# Shaping a nanobody against a DUF2294 domain protein

An arginine on one of the target's helices is the most distinctive residue of this site, offering both a long stem for side chains to lie against and a charged tip for hydrogen bonding. The target is a DUF2294 domain-containing protein from Ammoniphilus sp. CFH 90114, and the binder is a 113-residue nanobody.

Target sequence: MLQLVYIHQSTTSGGYMNKPVNVKSLEIEIANFINAFIKEGSGKGPKVTTVKVVDNVLIYFLNGIFTPLEKKLLETEEGKRHILEGRRLYVKVREKQRKAEIERIVGLKVVKDYYSWNIDDDSALSVVVFEENILDGNRN

Starting nanobody: QVQLVESGGGLVQPGRSLRLSCAASGYDISSSSMAWYRQAPGKQRELVASISLLDREQYADSVKGRFTISRDNGKNTVYLQMNSLKPEDTAVYYCNVFYGSYWGQGTQVTVSS

A model of the two together, with the target as the first chain:
Amino acid sequence: MLQLVYIHQSTTSGGYMNKPVNVKSLEIEIANFINAFIKEGSGKGPKVTTVKVVDNVLIYFLNGIFTPLEKKLLETEEGKRHILEGRRLYVKVREKQRKAEIERIVGLKVVKDYYSWNIDDDSALSVVVFEENILDGNRN
Amino acid sequence: QVQLVESGGGLVQPGRSLRLSCAASGYDISSSSMAWYRQAPGKQRELVASISLLDREQYADSVKGRFTISRDNGKNTVYLQMNSLKPEDTAVYYCNVFYGSYWGQGTQVTVSS
Repeated sequence: MLQLVYIHQSTTSGGYMNKPVNVKSLEIEIANFINAFIKEGSGKGPKVTTVKVVDNVLIYFLNGIFTPLEKKLLETEEGKRHILEGRRLYVKVREKQRKAEIERIVGLKVVKDYYSWNIDDDSALSVVVFEENILDGNRN
Repeated sequence: QVQLVESGGGLVQPGRSLRLSCAASGYDISSSSMAWYRQAPGKQRELVASISLLDREQYADSVKGRFTISRDNGKNTVYLQMNSLKPEDTAVYYCNVFYGSYWGQGTQVTVSS
């Protein structure tokens, strides 16, 4: 069982001394969204989703993204090219929705978005840059 | 089991106000963003307002300046204050937590003379 990065901090009474509890909650919410979004699109979510927020940047790294069928097809060069192209096109078709949901969760507009696959490692990396600092503290 | 229960809808005249509530159970709303959607007959469901877990608010252009989303984590409840209501606001209003997974049953808002 692969686990999401999780540290949940909560207060019982609106503690202003306990503001940034939401860093881990935000990272967890993003991870949960990415898992659900990918599963909806391909039928299988990633085995591991690692999310990190730094300044105005959201980084997520995915492992175990290919389905068993895809893994079998990826054993050949021809299968590899077809699976990669199909996934690239499908990600592009869903790009607008993914961006909109990430913007909703973070509450900021995305200004740049980068995405890269490592087929041999069964992994992917995304870097999402926002218009301003994500954790600019106690934003209301 | 996650449940979201919307309330506060009704029939009102244009220009009036309503306040919708979404009470959550089985889920801690302080750990995620919350949103209000609406769906008028024959139309697709559309986002009306959202509030991130950092309390950043976003609004559809059609409701900016008239609607306000808020939440009370102590009551595990999200609100939508709807002022200066127009006939175009007539719809079933739904609250939602977590992308696509948990929806309430909706509350009807009708704005009519």

Numbering is sequential along each chain and follows no antibody scheme. All structures and binding outcomes here are computational estimates, and none has been measured.

At the start, binder S33, A35, L47 and S50 surround that arginine, target R104. Binder R56 reaches the target's loops, and binder Y99 lies against its helices. Each round changes the working design, the best binder so far.

## 1. Position 53

In this binder, changing L to I at position 53 is predicted not to alter binding appreciably. Both CDR2 side chains rest against target S25 and L26, and isoleucine also reaches V21. The patch seems to accept either hydrophobic shape. The working design keeps leucine.

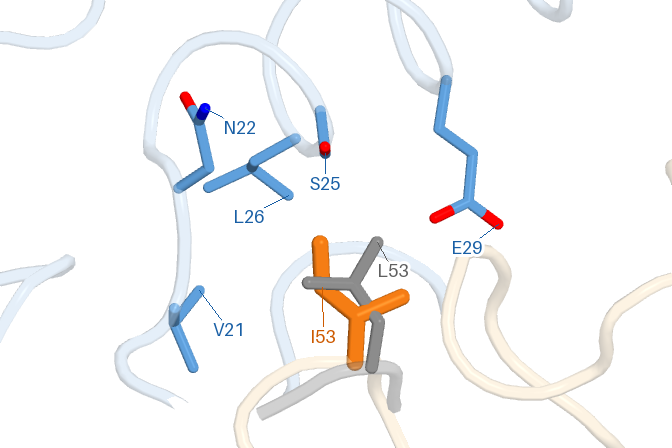
L to I at position 53 beside target V21, S25 and L26, with the old side chain gray, the new one orange and target residues blue. Here and below, any dashes link polar atoms that lie close in one sampled model; only those that persist from model to model count as bonds in the text.

## 2. Position 98

For F to V at position 98, the model expects binding to fall sharply. The variant cannot be placed reliably on the target. Since this CDR3 phenylalanine makes no consistent contact, the interface does not explain the loss; its ring may help shape the loop. Phenylalanine stays.

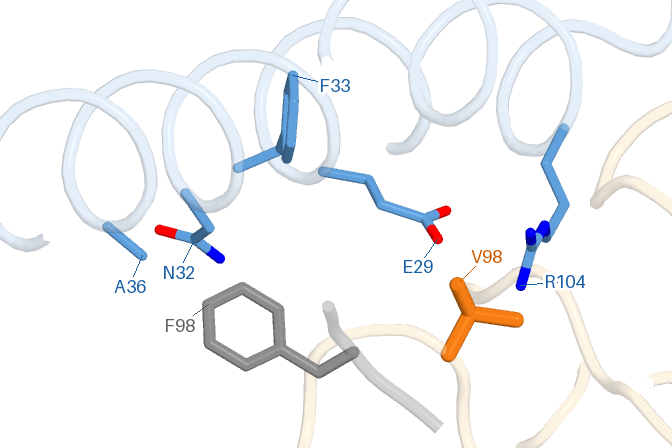
F to V at position 98, with target N32, F33, A36 and R104.

## 3. Position 56

According to the prediction, the variant with R to S at position 56 binds far worse than the working design. No dependable complex emerges. The CDR2 arginine lies along target G107 and L108 and hydrogen-bonds to the backbone of V106, N133 and I134. Serine is probably too short to replace these bonds, which appear to outweigh any repulsion from nearby target R139. Arginine is retained.

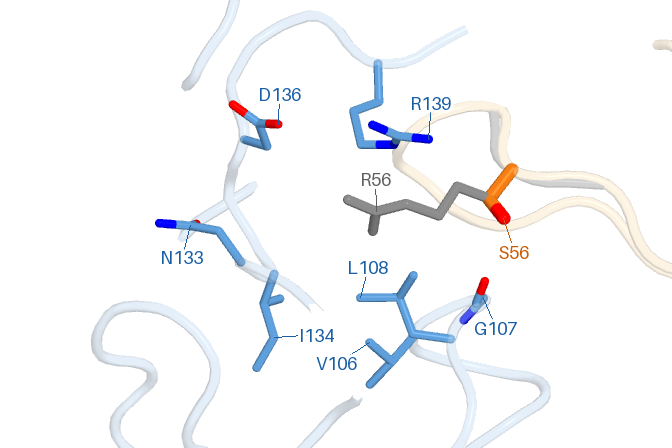
R to S at position 56, overlaid on the earlier pose, with target V106, N133, I134 and R139.

## 4. Position 31

Changing S to T at position 31 leaves predicted binding about the same. Either CDR1 residue only grazes target S25 and E29, so the extra methyl group has little to engage. Binder A35 and Y99 lose their close fit with target R104 and E40, respectively, at no evident cost. The change is not adopted.

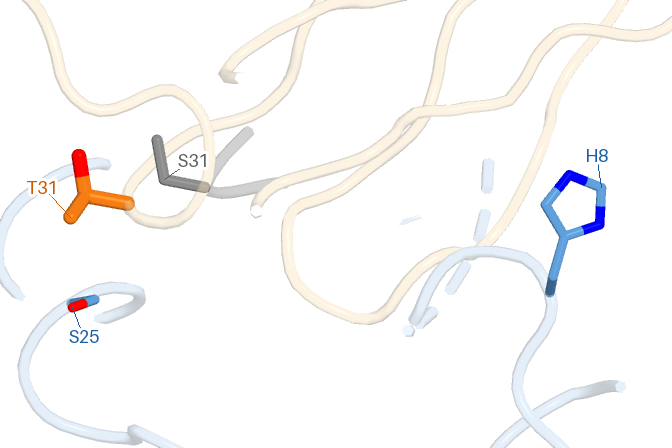
S to T at position 31, with target H8 and S25.

## 5. Position 99

For Y to Q at position 99, the model expects binding to fall. The CDR3 tyrosine nestles among target F33, A36, F37, E40 and E101, hydrogen-bonding to E40 and Q97. Glutamine instead touches N32 and F33 and bonds to the backbone of E29. It is polar but has no ring, and probably leaves this partly hydrophobic surface poorly covered. Tyrosine stays.

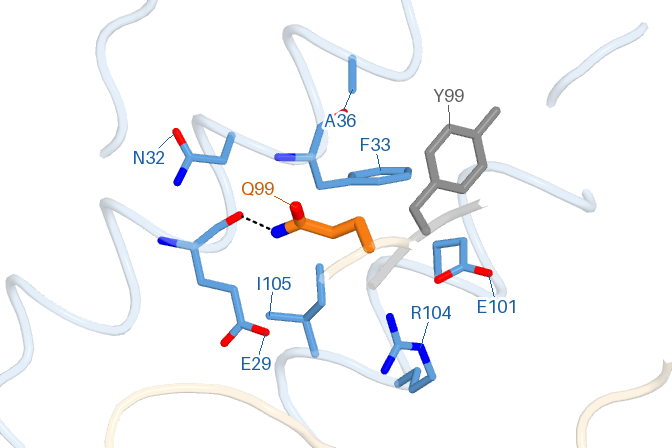
Y to Q at position 99, with target E29, N32, F33 and A36.

## 6. Positions 53, 55 and 56

The variant combining L to F at position 53, D to S at position 55 and R to G at position 56 is predicted to bind far worse than the working design. Its placement is uncertain. The original residues meet target S25 and L26, N140, and the loop backbone, respectively. Losing arginine could suffice, given round 3, but the effects cannot be separated. All three changes are discarded.

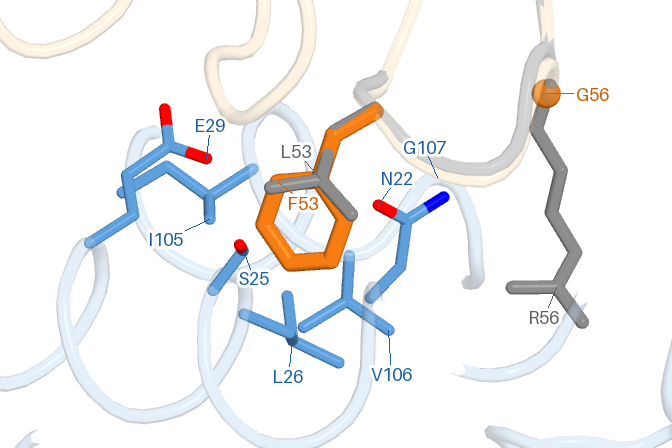
L to F at position 53 and R to G at position 56, overlaid on the earlier pose, with target S25, L26, V106 and G107.

## 7. Positions 32, 50 and 98

Together, S to H at position 32, S to E at position 50 and F to I at position 98 greatly reduce predicted binding. The model finds no convincing arrangement. The serines sit against target E29 and R104, respectively, where larger residues may not fit, even a glutamate that complements arginine's charge. The ring at 98 is also lost again, so no single cause can be assigned. The working design stands.

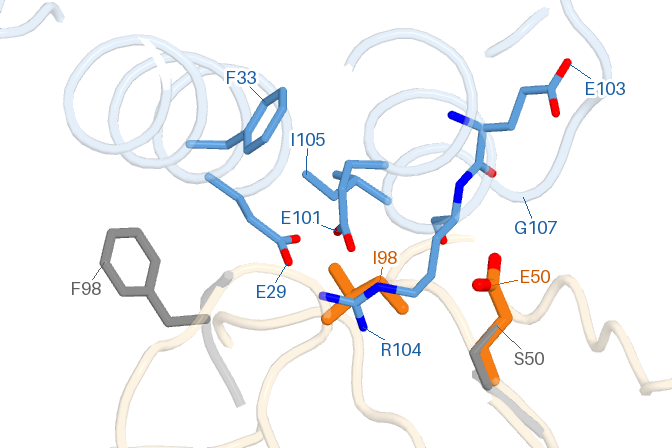
S to E at position 50 and F to I at position 98, overlaid on the earlier pose, with target E29, F33 and R104.

## 8. Positions 53, 55 and 58

For L to I at position 53, D to G at position 55 and Q to L at position 58, the model expects binding to rise. Isoleucine keeps the contacts with target S25 and L26. Glycine only skims R139 and N140, whereas aspartate rested on N140. Leucine extends glutamine's contact with G107 to E103 and K109, plausibly lying against their nonpolar stems.

Binder S50 and N96 gain hydrogen bonds to target R104, while binder R56 loses its bond to target V106. The change at 53 was neutral alone, which points toward the other two without distinguishing them. This variant becomes the working design.

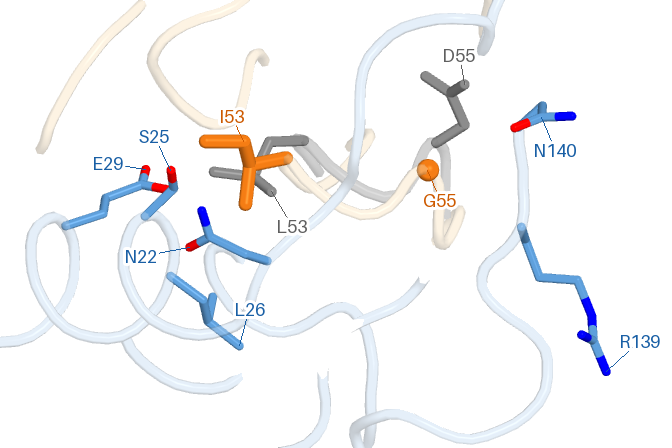
L to I at position 53 and D to G at position 55, with target S25, L26, R139 and N140.

## 9. Position 97

According to the prediction, the variant with V to W at position 97 binds better than the working design. Valine hardly reaches target R104, whereas tryptophan hydrogen-bonds to it through the binder's backbone. Binder F98 also settles against target A36, although binder L54 leaves target V21. Because the new bond does not involve the ring, tryptophan may act by repositioning CDR3. It is carried forward.

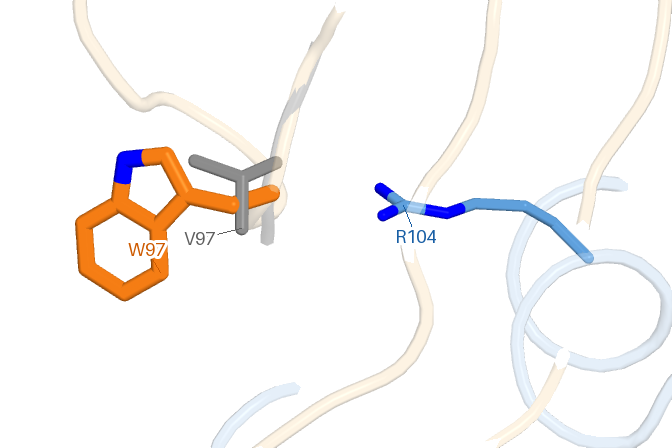
V to W at position 97, with target R104.

## 10. Position 58

In this binder, L to I at position 58 reduces predicted binding. Isoleucine keeps target G107 but loses E103 and K109. Binder S33, A35 and S50 each give up an interaction with target R104, although binder R56 regains its bond to target V106. Branching closer to the backbone seems to suit this surface less well, so hydrophobicity alone is not enough. Leucine remains.

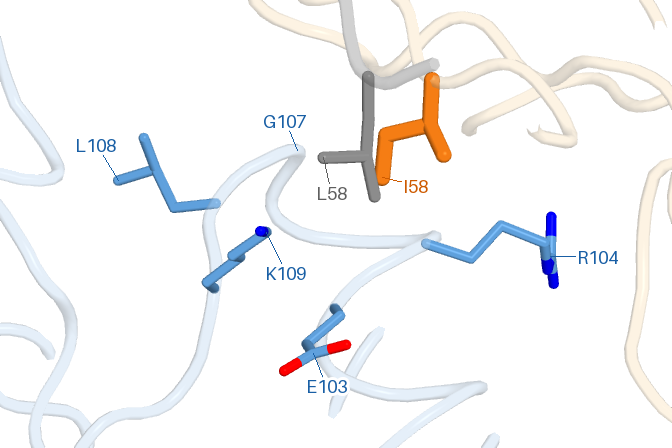
L to I at position 58, with target E103, G107 and K109.

## 11. Position 98

For F to Y at position 98, the model expects binding to fall. Phenylalanine now lies against target N32 and A36, but tyrosine only brushes N32 and R104. Binder Y37 gains a hydrogen bond to target R104, while binder S33 loses its backbone bond to that residue. The added hydroxyl may displace the ring. Phenylalanine is kept.

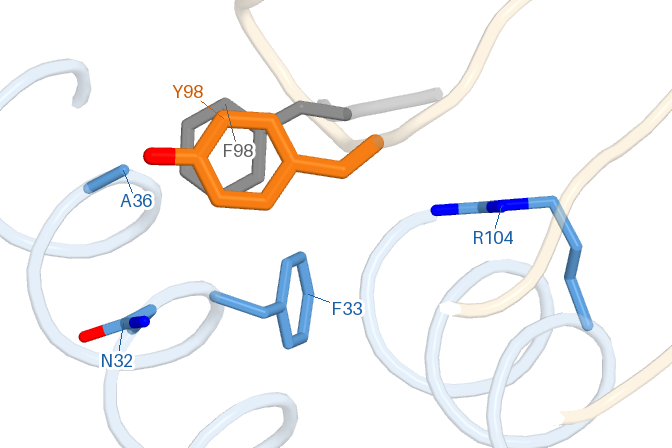
F to Y at position 98, with target N32, A36 and R104.

## 12. Positions 32, 56 and 96

The variant with S to V at position 32, R to L at position 56 and N to Y at position 96 is predicted to bind far worse than the working design. No trustworthy complex is obtained. In the working design, binder S32 touches target E29, and binder N96 hydrogen-bonds to target R104. Binder R56 now forms a salt bridge with target E132 and bonds to the backbone of N133, I134 and D136. Leucine's side chain can do neither, though the other changes may contribute. None is retained.

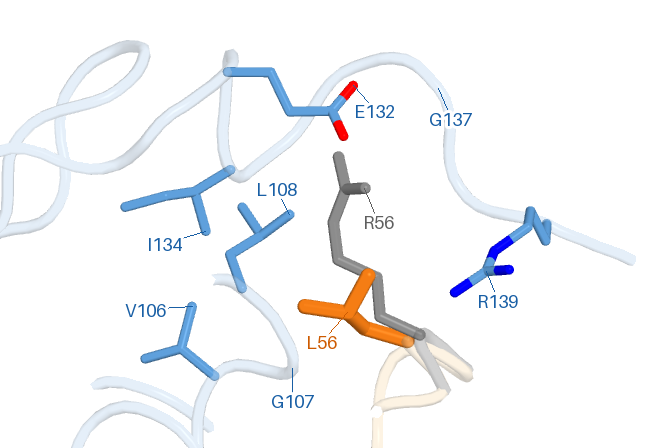
R to L at position 56, overlaid on the earlier pose, with target G107, L108, E132 and I134.

## 13. Positions 53, 57 and 97

Combining I to L at position 53, E to P at position 57 and W to V at position 97 reduces predicted binding. Residue 53 trades target N22 for L26, residue 57 remains peripheral, and residue 97 loses its bond to target R104. Binder S33 and S50 also lose hydrogen bonds to that arginine. The result agrees with round 9, but proline may share responsibility by constraining CDR2. The working design is unchanged.

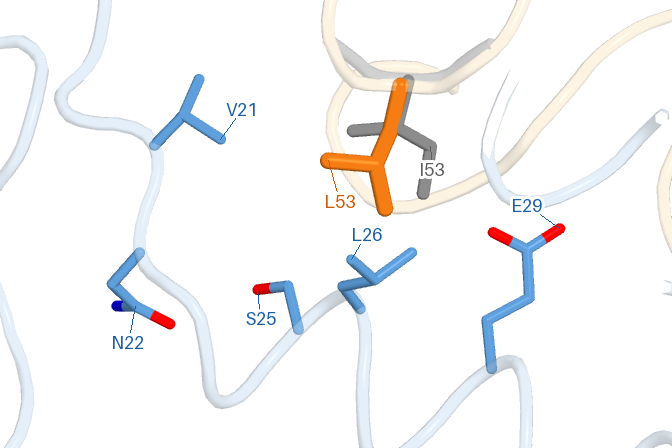
I to L at position 53, with target N22, S25 and L26.

## 14. Positions 33, 52 and 54

For S to W at position 33, S to N at position 52 and L to Y at position 54, the model expects binding to fall steeply. The binder's position becomes indeterminate. In the working design, binder S33 hydrogen-bonds to target E29 and R104, binder S52 touches target V106, and binder L54 fits against target N22, L26 and I134. Every replacement is larger, so crowding is plausible, though no one change is isolated. The set is rejected.

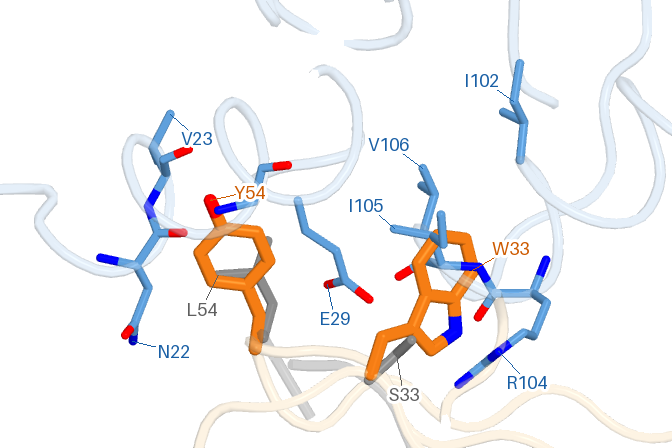
S to W at position 33 and L to Y at position 54, overlaid on the earlier pose, with target N22, L26, E29 and R104.

## 15. Positions 50, 57 and 99

According to the prediction, the variant with S to Q at position 50, E to W at position 57 and Y to A at position 99 binds far worse than the working design. It lacks a credible docked structure. Glutamine replaces a serine bonded to the backbone of target R104, tryptophan adds bulk at the margin, and alanine removes the ring beside target F33 and F37. That removal echoes round 5, but the causes remain entangled. These changes are dropped.

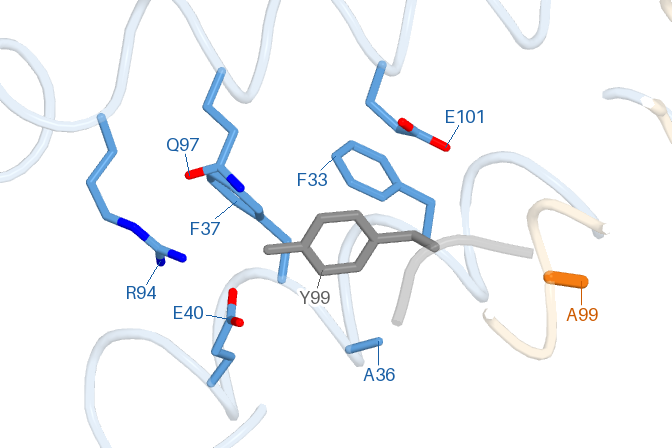
Y to A at position 99, overlaid on the earlier pose, with target F33, F37, E40 and Q97.

## What the target wants from a binder

The best design comes from round 9 and carries L to I at position 53, D to G at position 55, Q to L at position 58 and V to W at position 97. It is predicted to bind far better than the start, with a confidently modelled interface.

Final nanobody: QVQLVESGGGLVQPGRSLRLSCAASGYDISSSSMAWYRQAPGKQRELVASISILGRELYADSVKGRFTISRDNGKNTVYLQMNSLKPEDTAVYYCNWFYGSYWGQGTQVTVSS

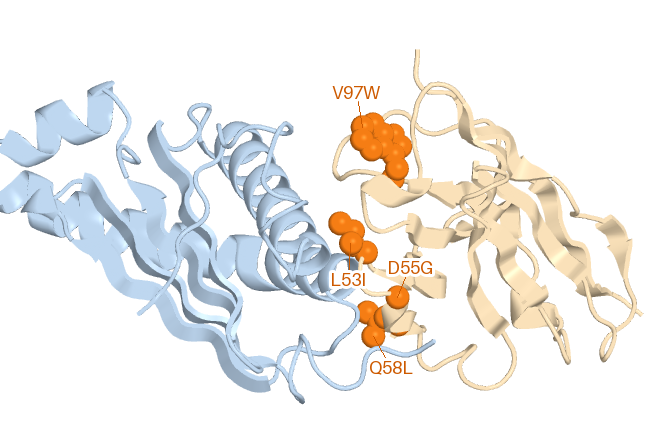
The final complex, with the target pale blue, the binder pale orange and side chains that differ from the start as orange spheres.

The predictions favor a hydrogen-bond network around target R104, supplied by binder S33, S50, N96 and the backbone of W97. On one side, they favor arginine at binder position 56 for the target's loop backbone and E132, with leucine at 58 across target E103, G107 and K109. On the other, they favor tyrosine at 99 for the surface around target F33, F37 and E40, with phenylalanine at 98. Position 53 accepts leucine or isoleucine, and position 31 serine or threonine; glycine at 55 is supported only in combination.

The predictions argue against shortening R56, replacing F98 or Y99, and putting isoleucine at 58. Enlarging the small polar residues around target R104 also looks unfavorable, although that evidence comes only from combined changes.